Minibinder substitutions against Treponema phagedenis cyclic pyranopterin monophosphate synthase

A methionine on the face of a helix marked the binding site on cyclic pyranopterin monophosphate synthase from Treponema phagedenis, the target of a 65-residue minibinder. All structures described here were predicted, and the effects on binding were calculated from them rather than measured.

Target sequence: MNTLTHFDERGNARMVDISNKSVTKRKAVACGKITMNNNVFEKIKNKEIEKGDVLTVAQVAGIMAAKKTSDLIPMTHPINTEKLALSFELDETEHSVIAVCEAEIYAKTGIEIEVITGVSIALITIYDMVKALDRSMVISDIKLVHKSGGKSGEYNRT

Starting binder sequence: MDEREDEFLELARLVFRIAKKNGGVSPITLKYAFKVVEKVFGLDDFGDFDIDELVEEYAEEYEER

Modelled complex:
């Protein structure tokens, strides 16, 4: 396996076929969580943080991180934001924010790292924005949840 | 062409699209979104672009109602 970018005589990037892999439609989903004290959790839930809507800011950061990671993968189609999504779920029992990142592309390689990166940066952004309110927050459980579309087939976490 | 202007415009479009999908956001949220992208990705050279003006234009458009 090698780096595949070539340029034509006008400077346009030309993807060079990776000799033993086909371009397929690939999906991946990752998740992770950040757990915090109840006071911080309620403030995030009710959008009461002075720095603005923490989850919206973290969503921007995570999507940017996933997009910048995918810029390094040869032979990818352009990904618009509608095929790259990052969202949050609130777990009121644990006082945790669960990030979920999903992407689809046409590529010769998977996008597992891109969605994991997106989740990771989103959670770190939440931590950074509210760390003055809770130094004991824990980022945990960053993991691949689902992938499909490669030679190894489908993976679903149980 | 000016690659830095293109990168800034793509970032701005992304931020505004996310904000719109989230039902609109406050100017402070927008400023922090740009600030986080600058900090995390080393895009600290937006001094040629007036982020405050863009945020004010967004606030007028989406809070105009």
């Amino acid at each position: 396996m090698n780096t595949l970018t070539h340029f034509d005589e006008r400077g346009n990037a030309r993807m060079v076929d990776i000799s033993n892999k086909s371009v397929t439609k690939r999906k991946a989903v990752a998740c992770g969580k950040i757990t915090m004290n109840n006071n911080v959790f309620e403030k995030i839930k009710n959008k009461e943080i002075e720095k603005g809507d923490v989850l919206t800011v973290a969503q921007v950061a995570g999507i940017m991180a996933a997009k910048k990671t995918s810029d390094l993968i040869p032979m990818t189609h352009p990904i618009n934001t509608e095929k790259l999504a990052l969202s949050f779920e609130l777990d009121e029992t644990e006082h945790s924010v669960i990030a979920v990142c999903e992407a689809e592309i046409y590529a010769k390689t998977g996008i597992e790292i891109e969605v994991i990166t997106g989740v990771s940066i989103a959670l770190i952004t939440i931590y950074d924005m509210v760390k003055a309110l809770d130094r004991s927050m824990v980022i945990s459980d960053i993991k691949l949840v689902h992938k499909s579309g490669g030679k190894s087939g489908e993976y679903n976490r149980t | 062409m000016d690659e830095r202007e293109d990168e800034f415009l793509e970032l701005a479009r992304l931020v505004f699209r996310i904000a719109k999908k989230n039902g609109g956001v406050s100017p402070i949220t927008l400023k922090y979104a740009f600030k986080v992208v600058e900090k995390v990705f080393g895009l600290d050279d937006f001094g040629d672009f007036d982020i405050d003006e863009l945020v004010e234009e967004y606030a007028e458009e989406y809070e105009e109602r």

The methionine, Met64, shared its target helix with Thr56, Val57, Gln59, Val60, Ala61, Ile63, Ala65, Lys67 and Lys68. The preceding loop supplied Lys47, Glu50, Lys51, Gly52 and Asp53. The binder met this surface with two helices and the loop between them. Each variant was built from and compared with the working design, initially the starting sequence.

The first variant had tryptophan in place of Val15 and isoleucine in place of Ala33. In the binder's first helix, Val15 had grazed the target's Val60, and in the second, Ala33 had rested against the same residue. The variant ranked lower and gave no reliable binding pose. Enlarging both side chains may have crowded Val60, though neither substitution could be blamed separately.

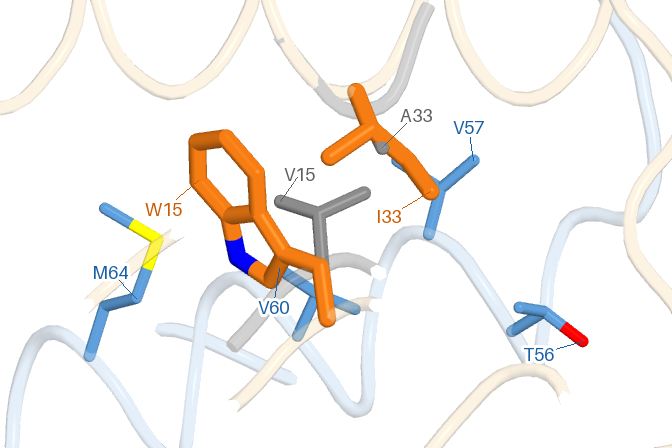
Tryptophan in place of Val15 and isoleucine in place of Ala33, with old side chains in gray, new ones in orange and target residues Thr56, Val57, Val60 and Met64 in blue. The close-ups each come from a single predicted structure, whose polar contacts are dashed; the discussion ignores those that don't recur across predictions.

Arginine was next tried in place of Thr29, a second-helix residue that hydrogen-bonded to the backbone of the target's Asp53 and lay against Asp53 and Thr56. The substitution was predicted to be deleterious, and the binder's placement became uncertain. Although arginine can pair with aspartate, it probably could not replace a short hydroxyl-bearing side chain held close to the backbone.

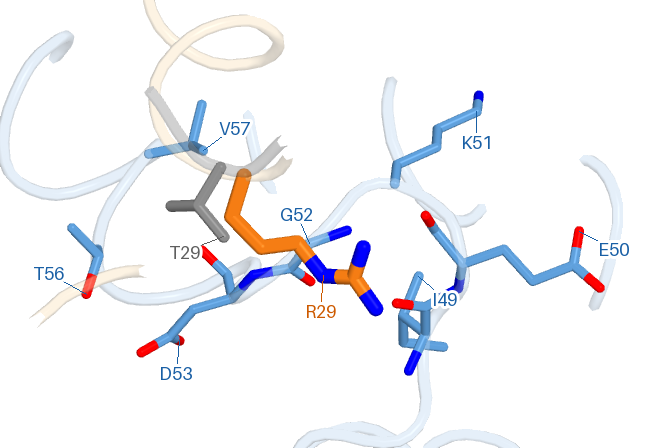
Arginine in place of Thr29, overlaid on the earlier pose near target residues Lys51, Asp53 and Thr56.

Another variant combined leucine in place of Ala33, the neighbor of the target's Val60, with valine in place of Phe41, which covered the target's Met64, Ala65 and Lys68. It ranked about level with the working design and was not kept. Leu33 reached both Val57 and Val60, while Val41 had no consistent partner. Elsewhere, binder Leu11 gained contact with Lys67 and Val15 with Val60, but Thr29 lost its packing against Asp53 and Thr56. Gains and losses may have canceled, and position 33 could evidently hold more than alanine.

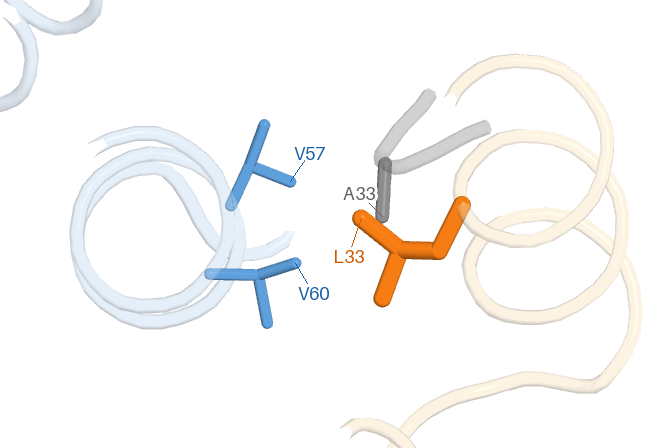
Leucine in place of Ala33, with target residues Val57 and Val60.

Phenylalanine in place of Ile18 was paired with leucine in place of Asn22, both in the first helix. Ile18 had lain across the target's Gln59, Val60 and Ile63, and Asn22 had hydrogen-bonded to Thr56 and Gln59. The calculation disfavored the pair and settled on no dependable pose. Leucine cannot make those side-chain hydrogen bonds, and the aromatic ring may also have fitted poorly.

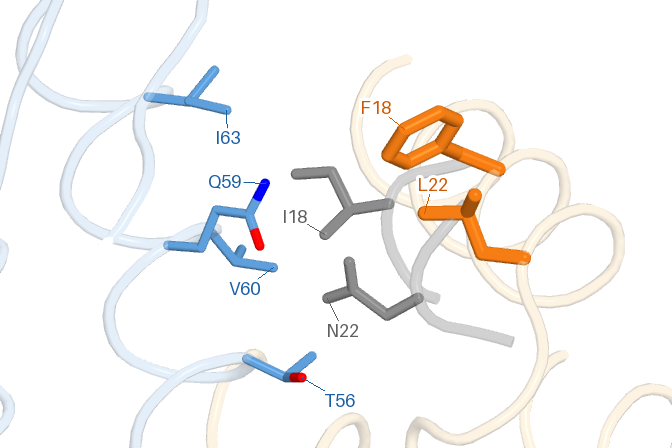
Phenylalanine in place of Ile18 and leucine in place of Asn22, overlaid on the earlier pose with target residues Thr56, Gln59, Val60 and Ile63.

Tyrosine in place of Lys21 came together with phenylalanine in place of Thr29. Lys21 had only brushed the target's Glu82, whereas Thr29 held the hydrogen bond to the Asp53 backbone. This variant scored below the working design and could not be positioned reliably. As with arginine, a large residue lacking threonine's hydroxyl was a plausible cause, although Tyr21 may have contributed.

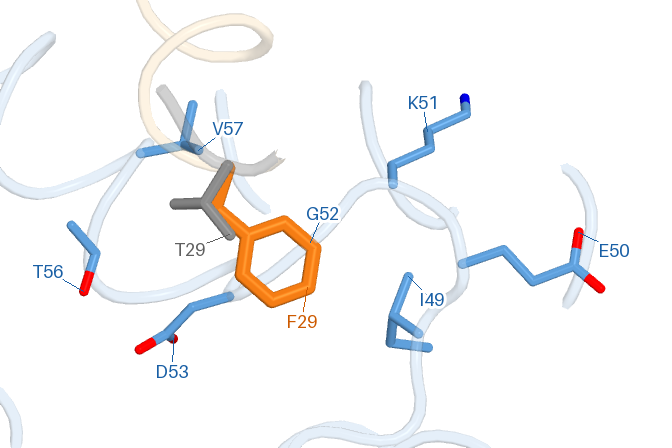
Phenylalanine in place of Thr29, overlaid on the earlier pose near target residues Lys51, Asp53 and Thr56.

Glutamine was then put in place of Tyr32, which leaned from the second helix onto Lys51 in the target's loop. The substitution was predicted to be beneficial, and the variant became the working design. Gln32 lay against Val57 instead, and binder Leu11 picked up contact with Lys67. The slimmer, more flexible side chain may have let the binder settle better along the target helix.

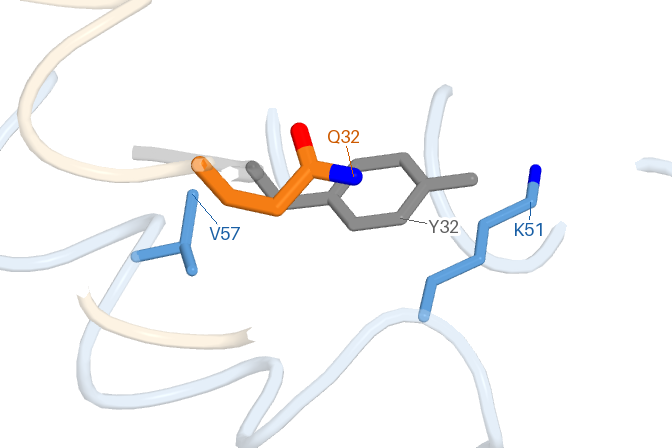
Glutamine in place of Tyr32, with target residues Lys51 and Val57.

Phenylalanine was tried in place of Val40, a second-helix residue touching the target's Met64 and Lys68. The change was predicted to be neutral and was not carried forward. The ring lay against the target's Ile121 instead, and binder Leu11 lost contact with Lys67. It appeared to exchange contacts with no net benefit.

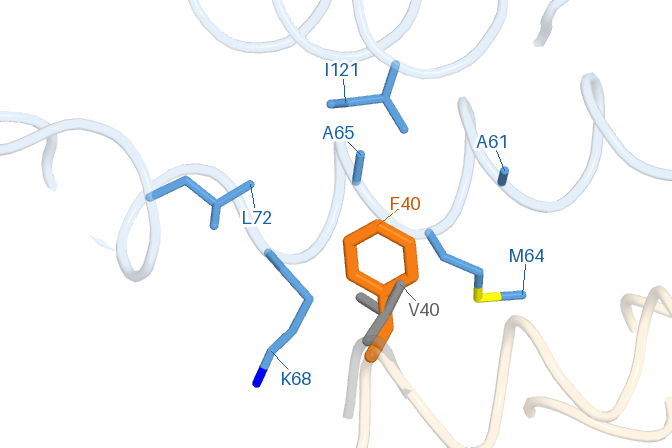
Phenylalanine in place of Val40, with target residues including Met64, Lys68 and Ile121.

The next variant carried arginine in place of Leu14, which sat in the first helix against the target's Met64. It ranked much lower, with no trustworthy model of the complex. A charged group probably suited the nonpolar methionine poorly, and the target's nearby Lys67 may have repelled it.

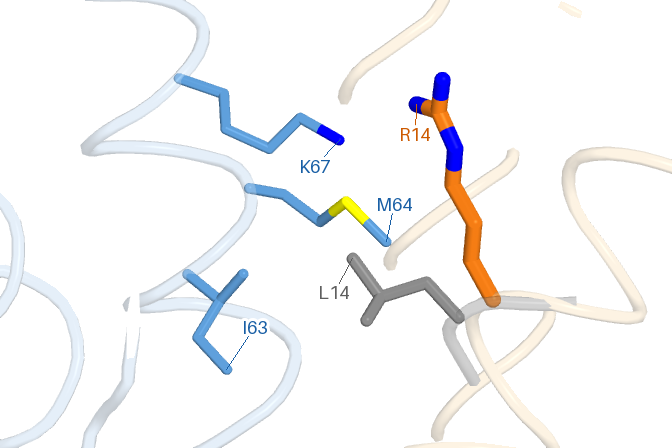
Arginine in place of Leu14, with target residues Ile63, Met64 and Lys67.

Glutamate in place of Ala33 was combined with lysine in place of Val37. The original residues had faced the target's Val60 and Met64, respectively. The pair was predicted to destabilize the complex strongly, and the pose was left unresolved. Burying charges against this hydrophobic surface would cost them their hydration, a likely explanation given that leucine had been tolerated at position 33.

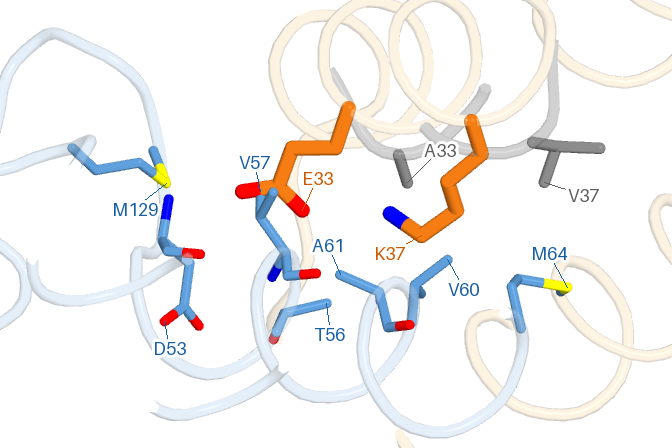
Glutamate in place of Ala33 and lysine in place of Val37, overlaid on the earlier pose with target residues including Val60 and Met64.

Histidine was introduced in place of both Asn22, the hydrogen-bond partner of the target's Thr56 and Gln59, and Val36, which sat against Val60 and Ala61. The variant scored below the working design and lacked a well-defined pose. A rigid ring might have missed asparagine's bonding geometry at one position, or been too large and polar at the other.

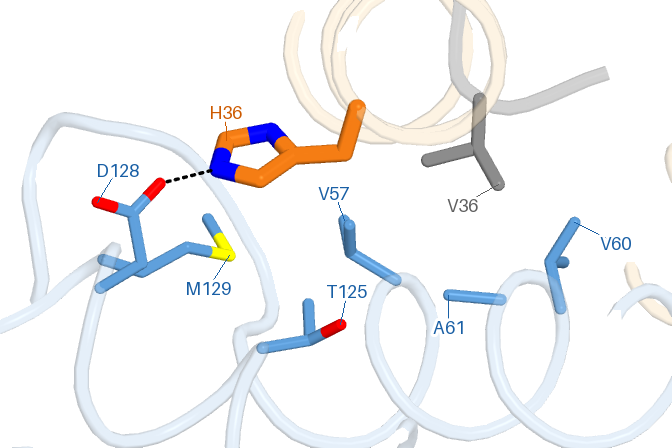
Histidine in place of Val36, with target residues including Val57, Val60 and Ala61.

Methionine alone was tried in place of Val37, next to the target's Met64. The calculation disfavored it and could not place the binder with any certainty. Since methionine is also nonpolar, the result suggested that valine's compact shape mattered as well as its hydrophobicity.

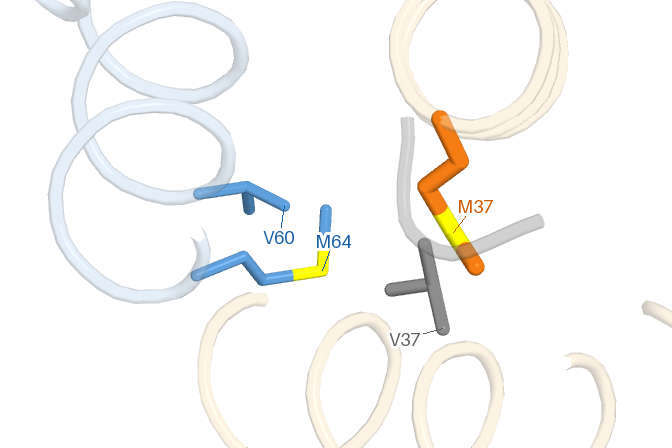
Methionine in place of Val37, with target residues Val60 and Met64.

Aspartate in place of Asn22 was tested with methionine in place of Phe41. Asn22 had bonded to the target's Thr56 and Gln59, and Phe41 had touched Met64 and Lys68. The variant ranked far lower and yielded no reliable pose. Aspartate keeps asparagine's shape but loses its hydrogen-bond donor and adds a charge. That made it the likelier cause, since an earlier variant had tolerated losing Phe41, but the two effects were not separated.

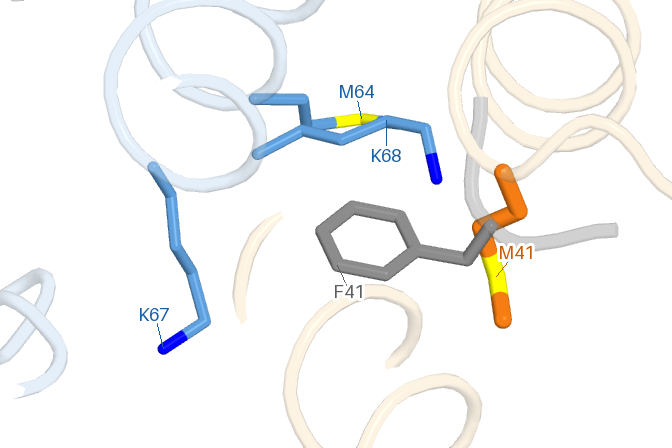
Methionine in place of Phe41, with target residues Met64, Lys67 and Lys68.

Leucine was put in place of Val15, which made only glancing contact with the target's Val60 and Met64. It was predicted to be deleterious, and the binding mode became uncertain. Together with the tryptophan variant, this suggested that light contact here did not mean there was room to fill.

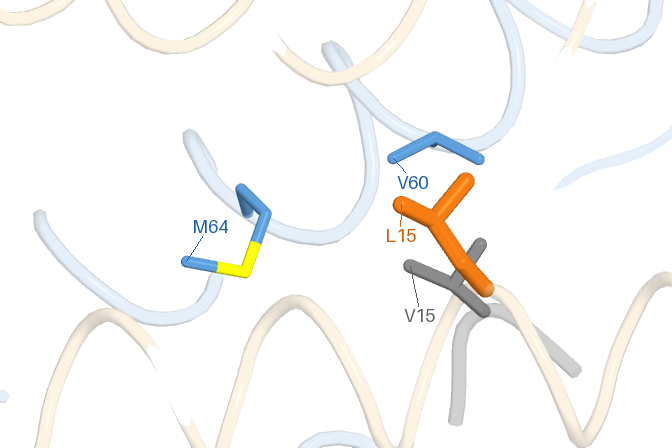
Leucine in place of Val15, with target residues Val60 and Met64.

Alanine in place of the same Val15 was combined with glutamate in place of Leu11, which lay against the target's Met64 and Lys67. The variant ranked higher and became the working design. Glu11 kept contact with Met64 and formed a salt bridge with Lys67, Ala15 sat against Val60, and binder Asn22 gained a backbone hydrogen bond with Lys47. Meanwhile, binder Leu14 lost contact with Met64, Ile18 with Ile63 and Val25 with Thr56. The charge pair and the smaller side chain may have reseated the first helix, though their separate shares were unknown.

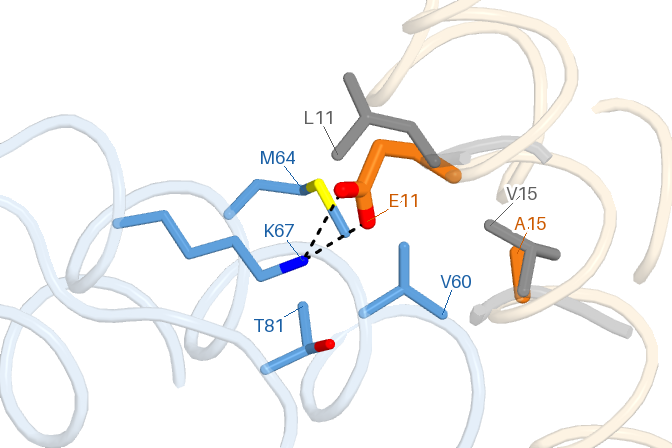
Glutamate in place of Leu11 and alanine in place of Val15, with target residues including Val60, Met64 and Lys67.

Leucine was then restored in place of Glu11, the partner of the target's Lys67, along with methionine in place of Ile28, a second-helix residue resting on the target's Lys51. This scored far below the working design, with no dependable pose. Losing the salt bridge probably contributed, but Leu11 had been compatible with a defined pose earlier, so Met28 or the presence of Ala15 may also have mattered.

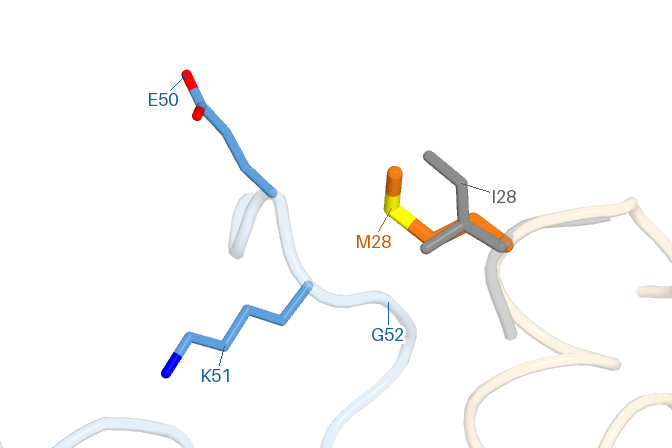
Methionine in place of Ile28, overlaid on the earlier pose with target residues Glu50, Lys51 and Gly52.

Tyrosine in place of the salt-bridging Glu11 was paired with asparagine in place of Asp45, a binder loop residue with no persistent target contact. The variant ranked lower. Tyr11 still lay against the target's Met64 and Lys67, binder Phe41 gained contact with Met64, and Asn45 remained unengaged. Packing apparently did not make up for the missing charge pair.

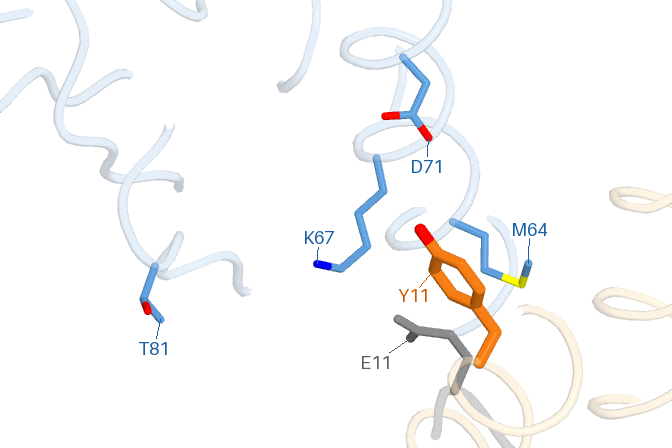
Tyrosine in place of Glu11, with target residues including Met64 and Lys67.

Asparagine in place of Ile28, which touched the target's Lys51, was combined with glutamate in place of Val40, which touched Met64 and Lys68. The pair was disfavored by the calculation. Asn28 hydrogen-bonded to the backbone of Glu50 but left Lys51, and Glu40 touched Met64 without forming a salt bridge to Lys68. The new hydrogen bond probably did not repay the loss of nonpolar packing.

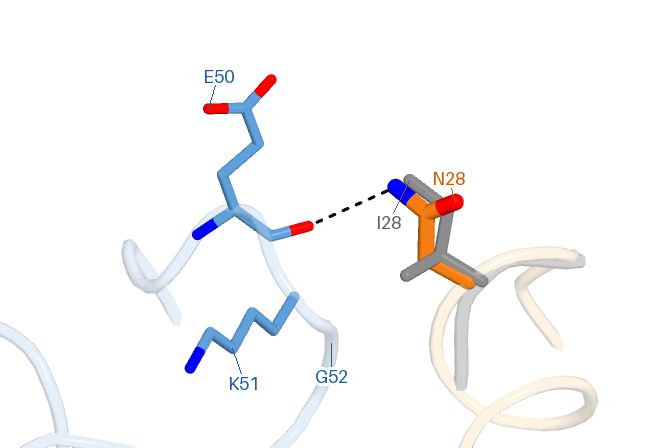
Asparagine in place of Ile28, with target residues Glu50, Lys51 and Gly52.

Serine was put in place of Gly24, which had no stable target contact from the loop between the binder helices, together with phenylalanine in place of Val40, beside the target's Met64 and Lys68. The variant ranked much higher and became the working design. Ser24 hydrogen-bonded to Lys47 and Asp53 and lay against Asp53, while binder Thr29 lost its packing on that residue. Phe40 now covered Met64, Ala65 and Lys68. Its earlier neutral result hinted that serine mattered, but the ring sat differently here and the first helix had changed, so neither substitution could take sole credit.

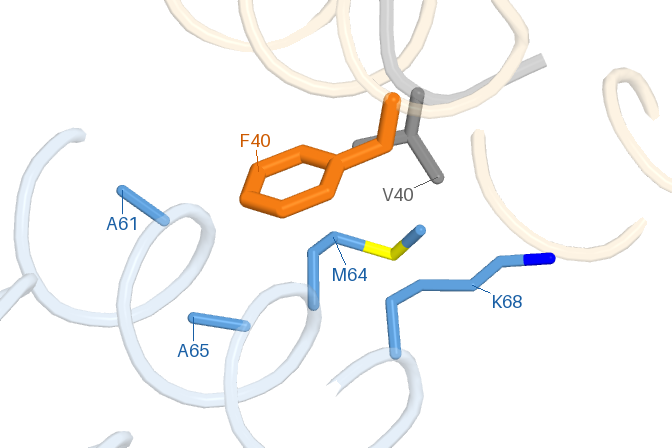
Phenylalanine in place of Val40, with target residues Ala61, Met64, Ala65 and Lys68.

That variant was the best overall, ranking far above the starting design with a confidently predicted interface. It carried the new residues Glu11, Ala15, Ser24, Gln32 and Phe40.

Final binder sequence: MDEREDEFLEEARLAFRIAKKNGSVSPITLKQAFKVVEKFFGLDDFGDFDIDELVEEYAEEYEER

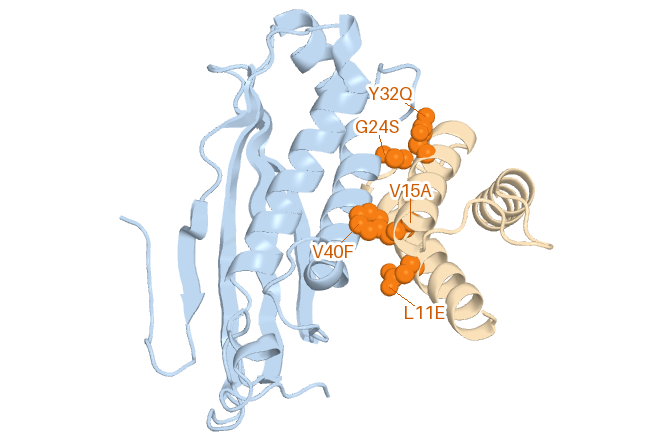
The final complex, with the target in pale blue, the binder in pale orange and side chains that differ from the start as orange spheres.

Taken together, the predictions favored a closely fitted nonpolar center with polar contacts at both ends. Over the target's Val60 and Ala61, the binder used Ala15, Ile18 and Val36, and around Met64 it used Val37, Phe40 and Phe41. Position 15 did best with a small side chain and position 37 with a compact hydrophobic one, while position 41 seemed more forgiving. At one end, the calculation preferred glutamate at position 11, paired with the target's Lys67. At the other, it favored short hydrogen-bonding side chains: Asn22 for Thr56 and Gln59, Ser24 for Lys47 and Asp53, and Thr29 for the Asp53 backbone. Ile28 supplied packing against Lys51, and glutamine, lying on Val57, was preferred to tyrosine at position 32.

The predictions argued against charges at binder positions 14, 33 and 37, larger residues at 15, 29 and 37, and giving up the salt bridge at 11 or the amide at 22. Several of these preferences rested on paired substitutions and were less certain than those tested alone.